# Substitutions in a nanobody against holo-[acyl-carrier-protein] synthase

The target is holo-[acyl-carrier-protein] synthase from Desulfurobacteriaceae: MLLSCGVDIVSIKRVEKLLERYGDRFIKKVFPEGIEYCYQKRKGELAGCIAARFALKEAIIKALSGIEKKVTLSEIVIIGGGKNLEVKLKNHKEIQLIYSISHEKDYAVAMVNVIKLK

The starting binder is a nanobody of 120 residues: EVQLVESGGGLVKPGGSLRLSCAASGFSISRYLMAWFRQAPGKEREFVSAIFKNGTTRYADSVKGRFTISRDNAKNSLYLQMNSLRAEDTAVYYCAALNIYRDAGRGSYWGQGTLVTVSS

A model of the two together, with the target as the first chain:
Amino acid sequence: MLLSCGVDIVSIKRVEKLLERYGDRFIKKVFPEGIEYCYQKRKGELAGCIAARFALKEAIIKALSGIEKKVTLSEIVIIGGGKNLEVKLKNHKEIQLIYSISHEKDYAVAMVNVIKLK
Amino acid sequence: EVQLVESGGGLVKPGGSLRLSCAASGFSISRYLMAWFRQAPGKEREFVSAIFKNGTTRYADSVKGRFTISRDNAKNSLYLQMNSLRAEDTAVYYCAALNIYRDAGRGSYWGQGTLVTVSS
């Protein structure tokens, strides 16, 4: 049963500016779990890989707000990438998420559905 | 012509130190996220350390506290000081200039690597 959904679109240029201004401080704040997949499996568009993951965290926050559950960026853990992309919540383990991400030249998008835990 | 050339690799005993250098030509490292990667025999290439354009640094957990990344934009060079070396640090070390901007050029640049062997 679908309980809520969230979508977020992130400008890749915005992520480039955050990386330029804050460097690792941006990564520590948003991705304490790291972004090593973006280094290892992707060539050329590091900011695009980061932007897609940023959009995913934002979409999750929106979707969970729709069922009155609040989470922070650091409570959302993104592991792996590509077909092996997995999201874990540090809290609210009863919640099941279905999600997809994509990016193009200028934007990254993420969509998240919150479904009833059995 | 774009080149990254690593140097400073060699054989060292456990607990020892090495300093790796990476000289860049044909582009300015100041426009890139500069990084070190390593690849042990039979393993995938793994992230070691990066230095961002603003000077902040990031390290893999396995090397944090032992390795120090630095750069000299005027000499167009990247460095990795490796202390307290362990056998598991044995690998070919690669210098990379990672392009984070879509319009900063064509993809990323990689060196050919320098071998570090940590053995008793």
């Amino acid at each position: 049963m679908l309980l809520s959904c969230g979508v977020d679109i992130v400008s890749i240029k915005r992520v480039e500016k955050l990386l330029e201004r804050y460097g690792d401080r941006f990564i520590k704040k948003v991705f304490p779990e790291g972004i090593e997949y973006c280094y290892q499996k992707r060539k050329g568009e590091l900011a695009g890989c980061i932007a897609a993951r940023f959009a995913l965290k934002e979409a999750i926050i929106k979707a969970l707000s729709g069922i009155e559950k609040k989470v922070t960026l650091s409570e959302i853990v993104i592991i792996g990438g590509g077909k092996n992309l997995e999201v874990k919540l540090k809290n609210h383990k009863e919640i099941q998420l279905i999600y997809s991400i994509s990016h193009e030249k200028d934007y990254a998008v993420a969509m998240v559905n919150v479904i009833k835990l059995k | 012509e774009v080149q990254l050339v690593e140097s400073g690799g060699g054989l060292v005993k456990p607990g020892g130190s090495l300093r790796l250098s990476c000289a860049a030509s044909g582009f300015s490292i100041s426009r890139y996220l500069m990084a070190w990667f390593r690849q042990a025999p039979g393993k995938e290439r793994e992230f070691v350390s990066a230095i961002f354009k603003n000077g902040t640094t990031r390290y893999a957990d396995s090397v944090k506290g032992r390795f120090t990344i630095s750069r000299d934009n005027a000499k167009n060079s990247l460095y990795l000081q490796m202390n307290s070396l362990r056998a598991e640090d044995t690998a070919v070390y690669y210098c990379a200039a990672l392009n984070i901007y879509r319009d900063a050029g064509r993809g990323s640049y990689w060196g050919q690597g320098t071998l570090v062997t940590v053995s008793s």

The site is largely helical. It mixes the target's hydrophobic I12, L19, I27, Y39 and L46 with charged residues such as K13, E16, E20, D24 and E36, and takes in loops around G23, G44 and K105. The nanobody meets it through its CDR2 and CDR3 loops and part of its framework. Residues are numbered sequentially along each chain, not by an antibody scheme.

All structures, and all gains, losses and neutral effects, are computational estimates rather than measurements. Each design is compared with its parent sequence, the best one up to that point.

## F52→L and T56→D

If the binder undergoes F52→L and T56→D in CDR2, its complex with the target is predicted to form far less readily. In the parent sequence, F52 rests against the target's G23, D24 and I27, while T56 touches D24 and hydrogen-bonds to its backbone. The variant cannot be placed reliably. Losing the ring and bringing a carboxylate toward an acidic residue could both hurt, but this design does not separate them.

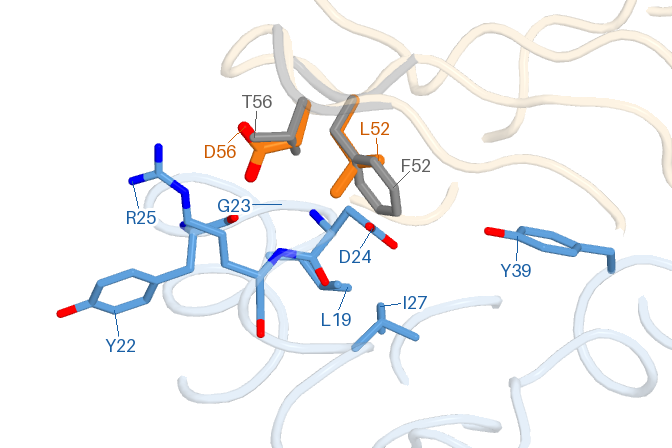
F52→L and T56→D, overlaid on the parent pose, with old side chains in gray, new ones in orange and target residues, including G23, D24 and I27, in blue. In every panel, a dashed line is a polar contact in that particular model; only those that persist from model to model count as bonds in the text.

## N54→D and N99→S

N54→D with N99→S gives a worse predicted binder. In CDR2, N54 hydrogen-bonds to the backbone of target R21 and Y22, whereas aspartate forms a salt bridge with target R25. In CDR3, N99 grazes target G44 and L46, and serine makes no lasting contact. Aspartate lacks the amide's hydrogen-bond donor, which may explain the loss, although neither substitution is tested alone.

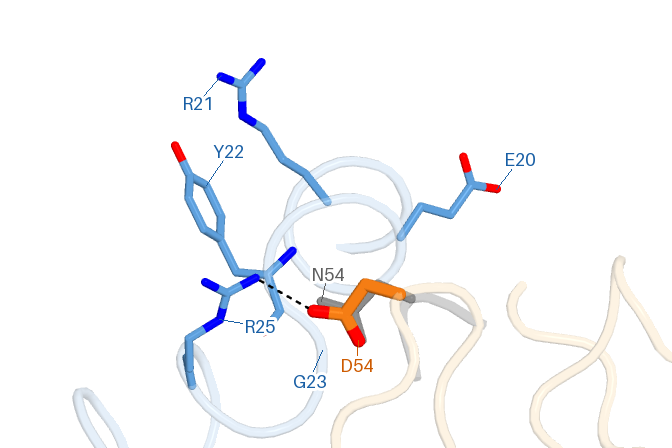
N54→D beside target R21, Y22 and R25.

## I100→L

The I100→L variant is expected to bind the target about as well as the parent sequence. Either isomer at this CDR3 position lies against target L19 and L46, as suits a hydrophobic side chain. Elsewhere, binder E44 and R102 lose their salt bridges to target K41 and E16, and binder L98 loses its packing on target Y39, at no evident cost. Isoleucine is retained.

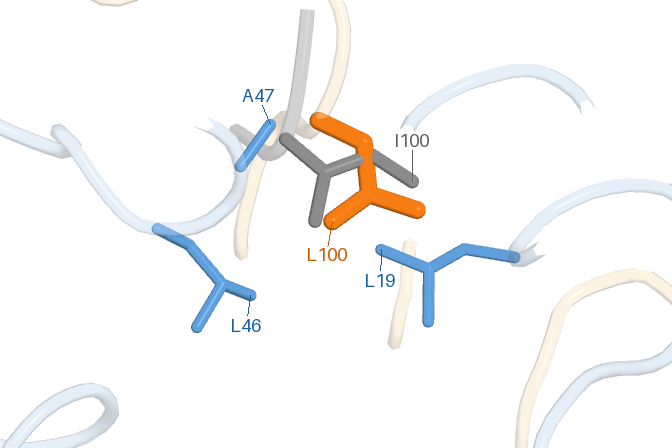
I100→L with target L19, L46 and A47.

## R58→Y

Against the parent sequence, R58→Y is predicted to leave the nanobody a poorer binder. This CDR2 arginine lies along target D24 and I27 and forms salt bridges with D24 and E36. No dependable pose emerges with tyrosine, which offers packing surface but no positive charge, suggesting that this acidic patch needs more than bulk.

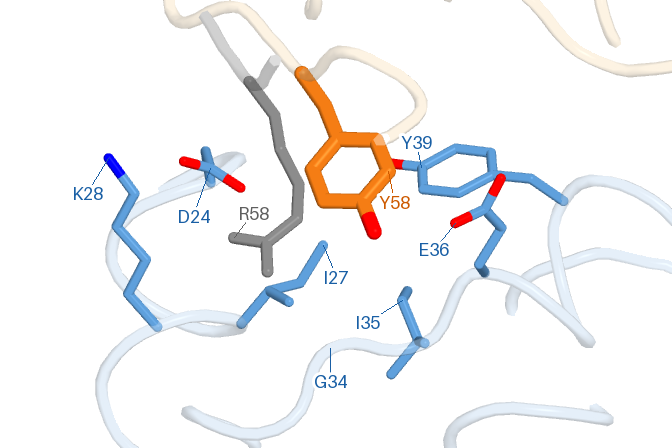
R58→Y near target D24, I27 and E36.

## N54→E and R58→F

If the binder takes both N54→E and R58→F, the complex is expected to form far less readily. The substitutions remove the amide that bonds to the backbone of target R21 and Y22, and the charge that pairs with target D24 and E36. The binding geometry becomes uncertain. A more negative CDR2 plausibly suits this surface poorly, though each substitution's share is unknown.

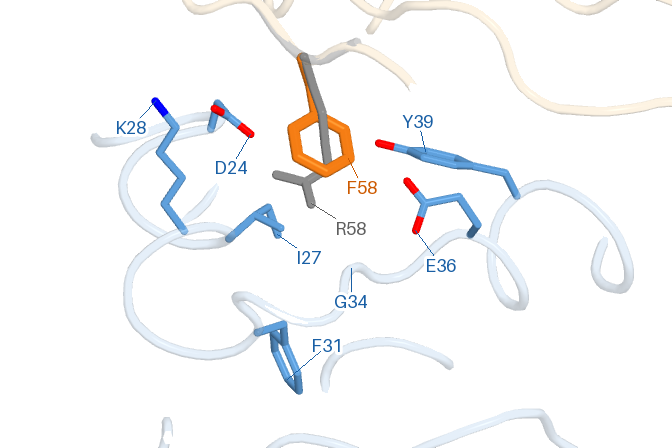
R58→F, overlaid on the parent pose, near target D24, I27 and E36.

## F52→L

F52→L alone yields a far worse predicted binder. The packing of F52 on target G23, D24 and I27 gives way to no well-defined complex, so this substitution is damaging even without T56→D. Glycine leaves the target backbone exposed, and a flat ring probably covers it better than branched leucine does.

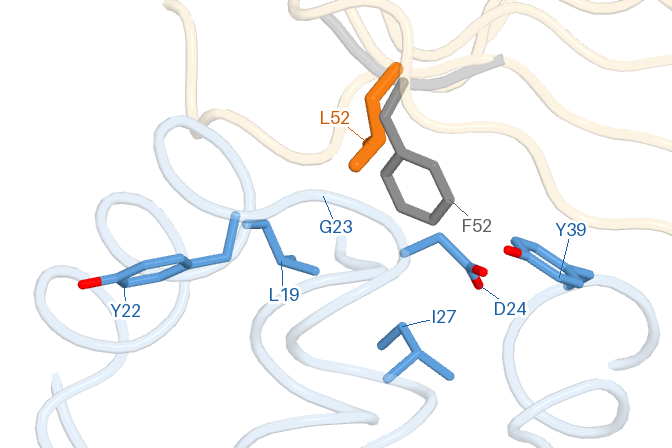
F52→L, overlaid on the parent pose, against target G23, D24 and I27.

## F52→H

The F52→H variant is predicted to bind the target far worse. It too lacks a trustworthy pose. Histidine keeps a flat ring but is smaller and more polar, so the patch at target G23, D24 and I27 appears to need phenylalanine's size or hydrophobicity as well as its shape.

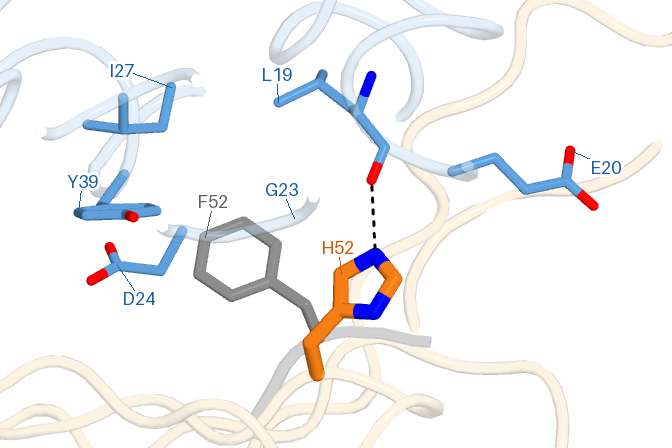
F52→H with target G23, D24 and I27.

## R102→I

Relative to the parent sequence, R102→I in CDR3 is predicted to make a better binder. Arginine forms salt bridges with target E16 and D106 and bonds to the backbone of K105, but sits near the like charge of K13. Isoleucine keeps the packing on target I12 and the backbone hydrogen bond to E16, and packs against K105.

Elsewhere, binder D103 gains a salt bridge with target K13, and the backbones of binder R45 and I100 gain hydrogen bonds to target Q40 and A47, respectively, while binder R58 loses its bridge to target E36. Relief of repulsion and added nonpolar contact may outweigh the lost ion pairs. This design becomes the parent sequence.

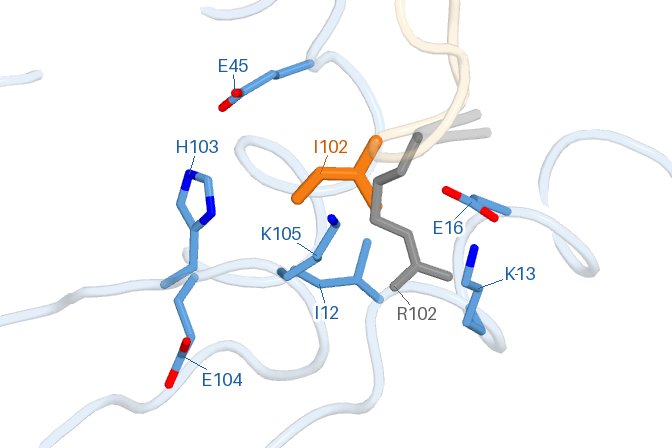
R102→I among target I12, K13, E16 and K105.

## F52→I

If the binder undergoes F52→I, the modelled complex forms far less readily. F52 covers target G23 and D24 in the parent sequence, and the variant finds no convincing placement. Isoleucine is hydrophobic but branches close to the backbone, again suggesting that nonpolar character alone cannot replace the phenyl ring.

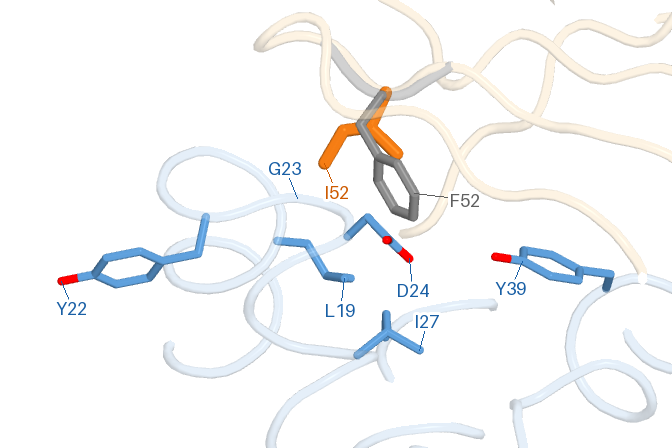
F52→I, overlaid on the parent pose, beside target G23, D24 and I27.

## I100→L and D103→E

I100→L with D103→E makes a far worse binder by prediction. Leucine still meets target L19 and L46, but the backbone hydrogen bond to A47 disappears. Further along CDR3, glutamate keeps the salt bridge with target K13, loses the packing on K105 and approaches the negative charge of target D106. The longer acid is a plausible cause, but I100→L was neutral in a different parent sequence and may contribute here.

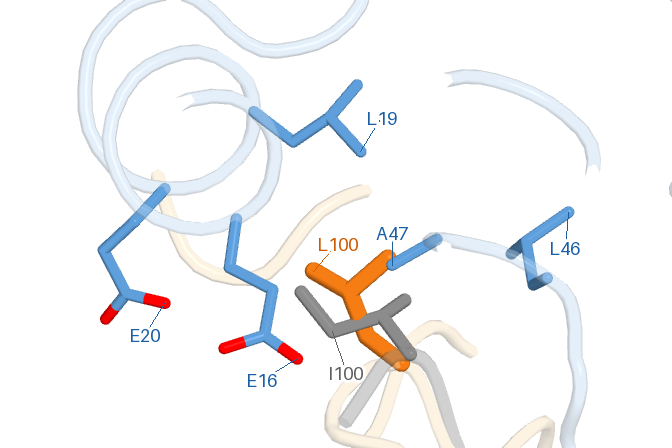
I100→L beside target L19, L46 and A47.

## L98→F and N99→S

The variant carrying L98→F and N99→S in CDR3 is expected to bind the target better. L98 only brushes target Y39, whereas phenylalanine packs against it. Position 99 stays marginal, with serine just reaching target L46. Binder L33 also gains contact with target Y39, and binder I100 shifts toward target E20, giving up its L46 packing and A47 hydrogen bond. Binder D103 no longer rests on target K105.

Fuller enclosure of the tyrosine is a reasonable explanation, although the serine's part is not isolated. Both substitutions are carried forward.

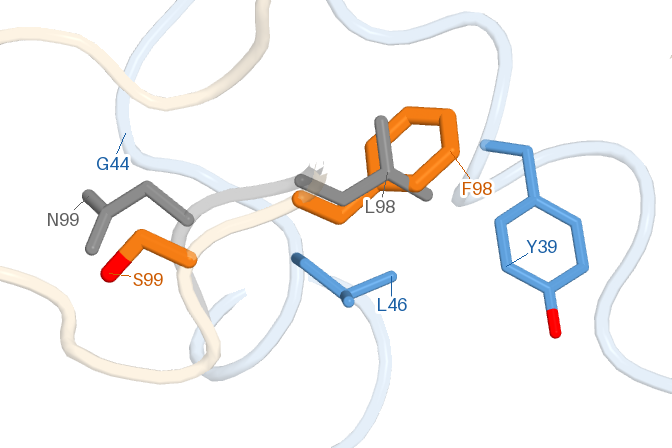
L98→F and N99→S with target Y39, G44 and L46.

## G107→K

Against the parent sequence, G107→K is predicted to leave a far poorer binder. This CDR3 glycine lightly touches target K43 and G44, and lysine holds no stable contact. Binder R106 takes up contacts with target I12 and E16, and binder R58 regains target E36. However, binder I100, I102 and D103 lose their respective contacts with target E20, I12 and K13. The cost may lie in this rearrangement of the loop.

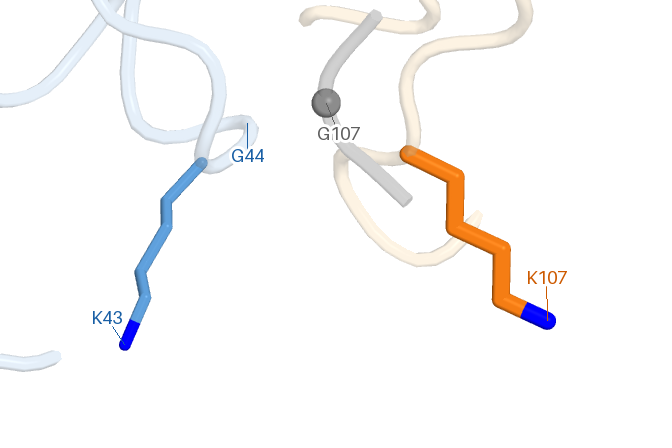
G107→K near target K43 and G44.

## K53→L

If the binder undergoes K53→L in CDR2, its complex is predicted to form more readily. Lysine makes a salt bridge with target E20, which leucine scarcely reaches. Exposed ion pairs often contribute little because water competes for both charges, but the contacts do not explain the gain. L53 joins the parent sequence.

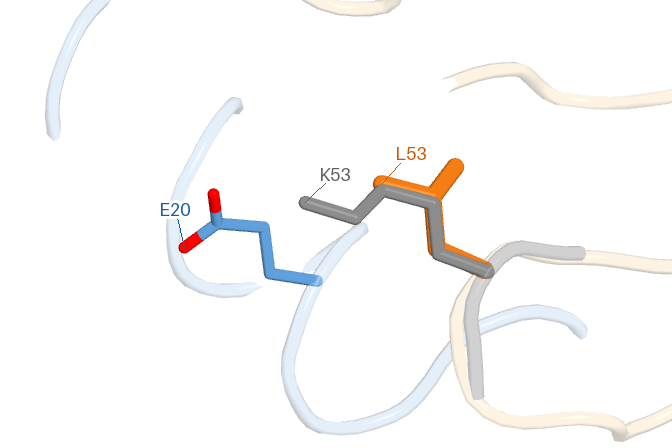
K53→L beside target E20.

## L33→V

L33→V in CDR1 brings essentially no change in predicted binding. Leucine lies against target Y39, while the shorter valine contacts target L46. Binder F98 also gains packing on L46, and binder F37 and R45 pick up contacts with target Q40. These exchanges appear to balance, and the parent sequence keeps leucine.

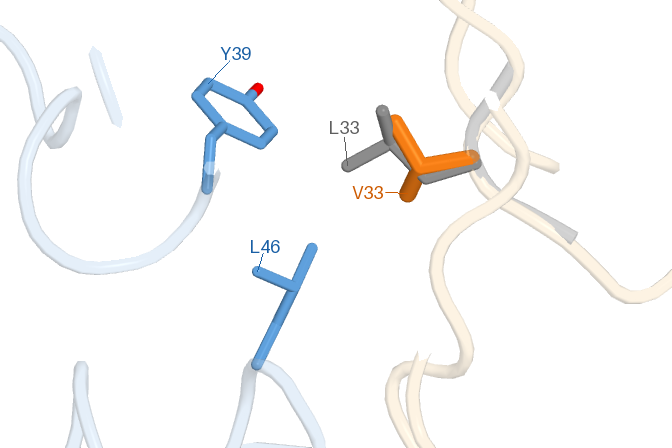
L33→V with target Y39 and L46.

## G107→K in the L53 background

The G107→K variant of the current parent sequence is computed to bind about as well as that parent. Where glycine skims target K43 and G44, lysine now packs against G44, without the earlier changes elsewhere. The two backgrounds differ only at binder position 53, and the contacts do not show why that should matter. The effect may depend on how CDR3 settles. Glycine is retained.

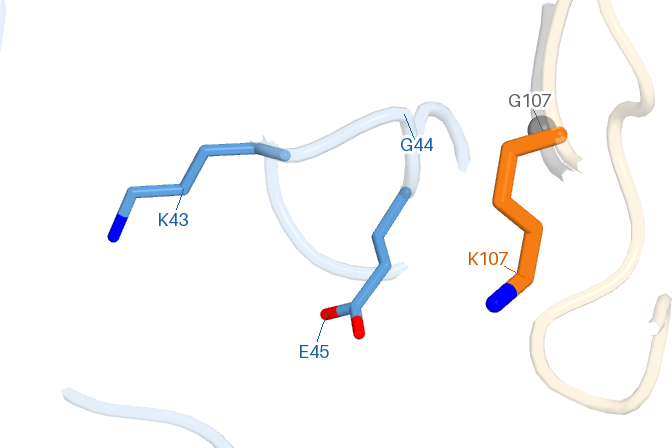
G107→K with target K43, G44 and E45.

## I102→L

Compared with the parent sequence, I102→L is predicted to give a poorer binder. Leucine preserves the packing on target I12 and K105 and the backbone hydrogen bond to E16, but neighbouring binder D103 loses its salt bridge with target K13. Isoleucine's branching near the backbone may help position that aspartate.

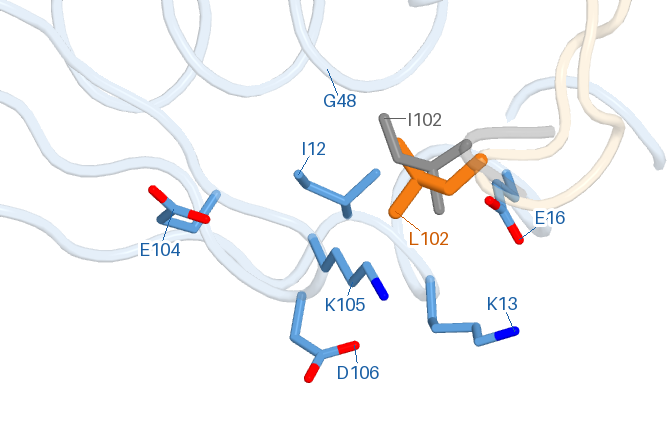
I102→L among target I12, K13, E16 and K105.

## F98→L and I102→P

If the binder takes F98→L and I102→P, the complex is expected to form far less readily. Leucine still packs against target Y39, but proline makes only glancing contact with target E16, G44 and K105. Binder D103 loses its bridge to target K13, although binder R45 gains a backbone hydrogen bond to target Q40. Proline has no backbone NH to donate to target E16 and restricts the loop's shape, which probably matters, but the loss of the ring at 98 may also contribute.

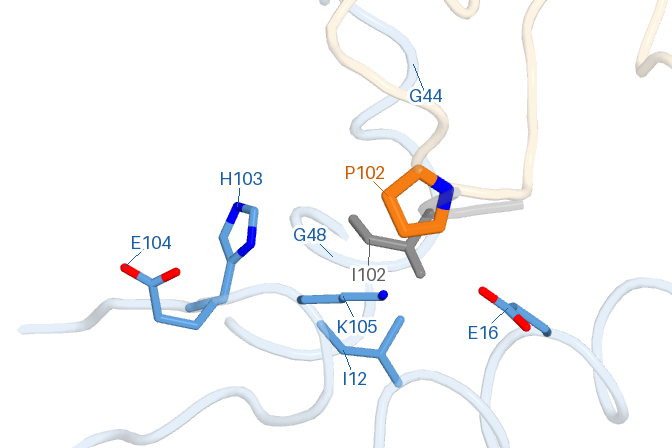
I102→P near target I12, E16, G44 and K105.

## F52→D

F52→D produces a far worse predicted binder. The ring that covers target G23, D24 and I27 is removed, and the variant cannot be positioned with confidence. Like the other replacements here, aspartate lacks a broad nonpolar face, and it may also repel target D24.

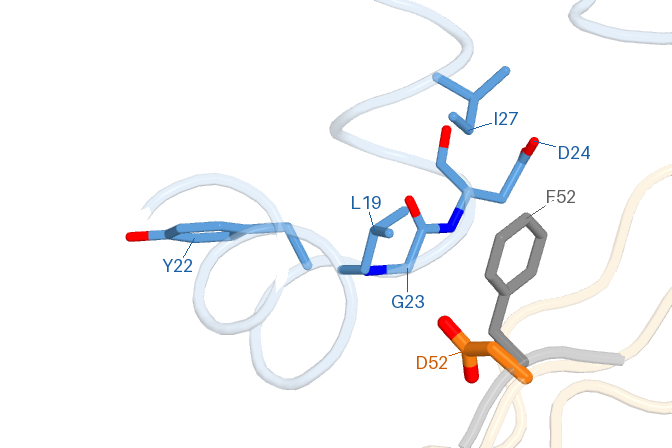
F52→D, overlaid on the parent pose, near target G23, D24 and I27.

## K53→L, L98→F, N99→S and R102→I together

The best design carries these four substitutions and is predicted to bind far better than the starting nanobody, with a confidently modelled interface.

Its sequence is: EVQLVESGGGLVKPGGSLRLSCAASGFSISRYLMAWFRQAPGKEREFVSAIFLNGTTRYADSVKGRFTISRDNAKNSLYLQMNSLRAEDTAVYYCAAFSIYIDAGRGSYWGQGTLVTVSS

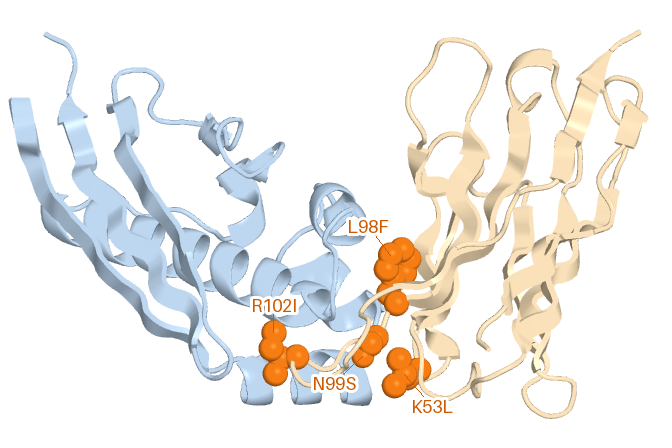
The final complex, with the target in pale blue, the binder in pale orange and the side chains that differ from the start as orange spheres.

## What the target wants from a binder

In CDR2, the predictions most clearly favor phenylalanine at 52, over target G23, D24 and I27. Beside it they favor arginine at 58, paired with target D24, and retain N54 and T56 as small, neutral hydrogen-bond partners for the target backbone, although those two are varied only alongside other substitutions. Leucine is preferred to lysine at 53, for unclear reasons.

Around target Y39, the favored arrangement is a hydrophobic, largely aromatic cluster of binder L33, F37, F47 and F98, the last accompanied by S99. Valine is tolerated at 33. In the rest of CDR3, the predictions favor an aliphatic residue at 100 against target L19, isoleucine at 102 against target I12 and K105, and aspartate at 103 facing target K13. Binder Y101, never varied, covers target E16 and E20.

The predictions disfavor aliphatic, polar or acidic replacements at 52, aromatic residues at 58, and arginine or leucine in place of I102. Paired substitutions that put acids at 54 or 56, glutamate at 103 or proline at 102 also fare poorly, and lysine at 107 is neutral at best. Overall, they favor well-fitted nonpolar contacts and preserved backbone hydrogen bonds, with charged side chains kept away from like charges on the target.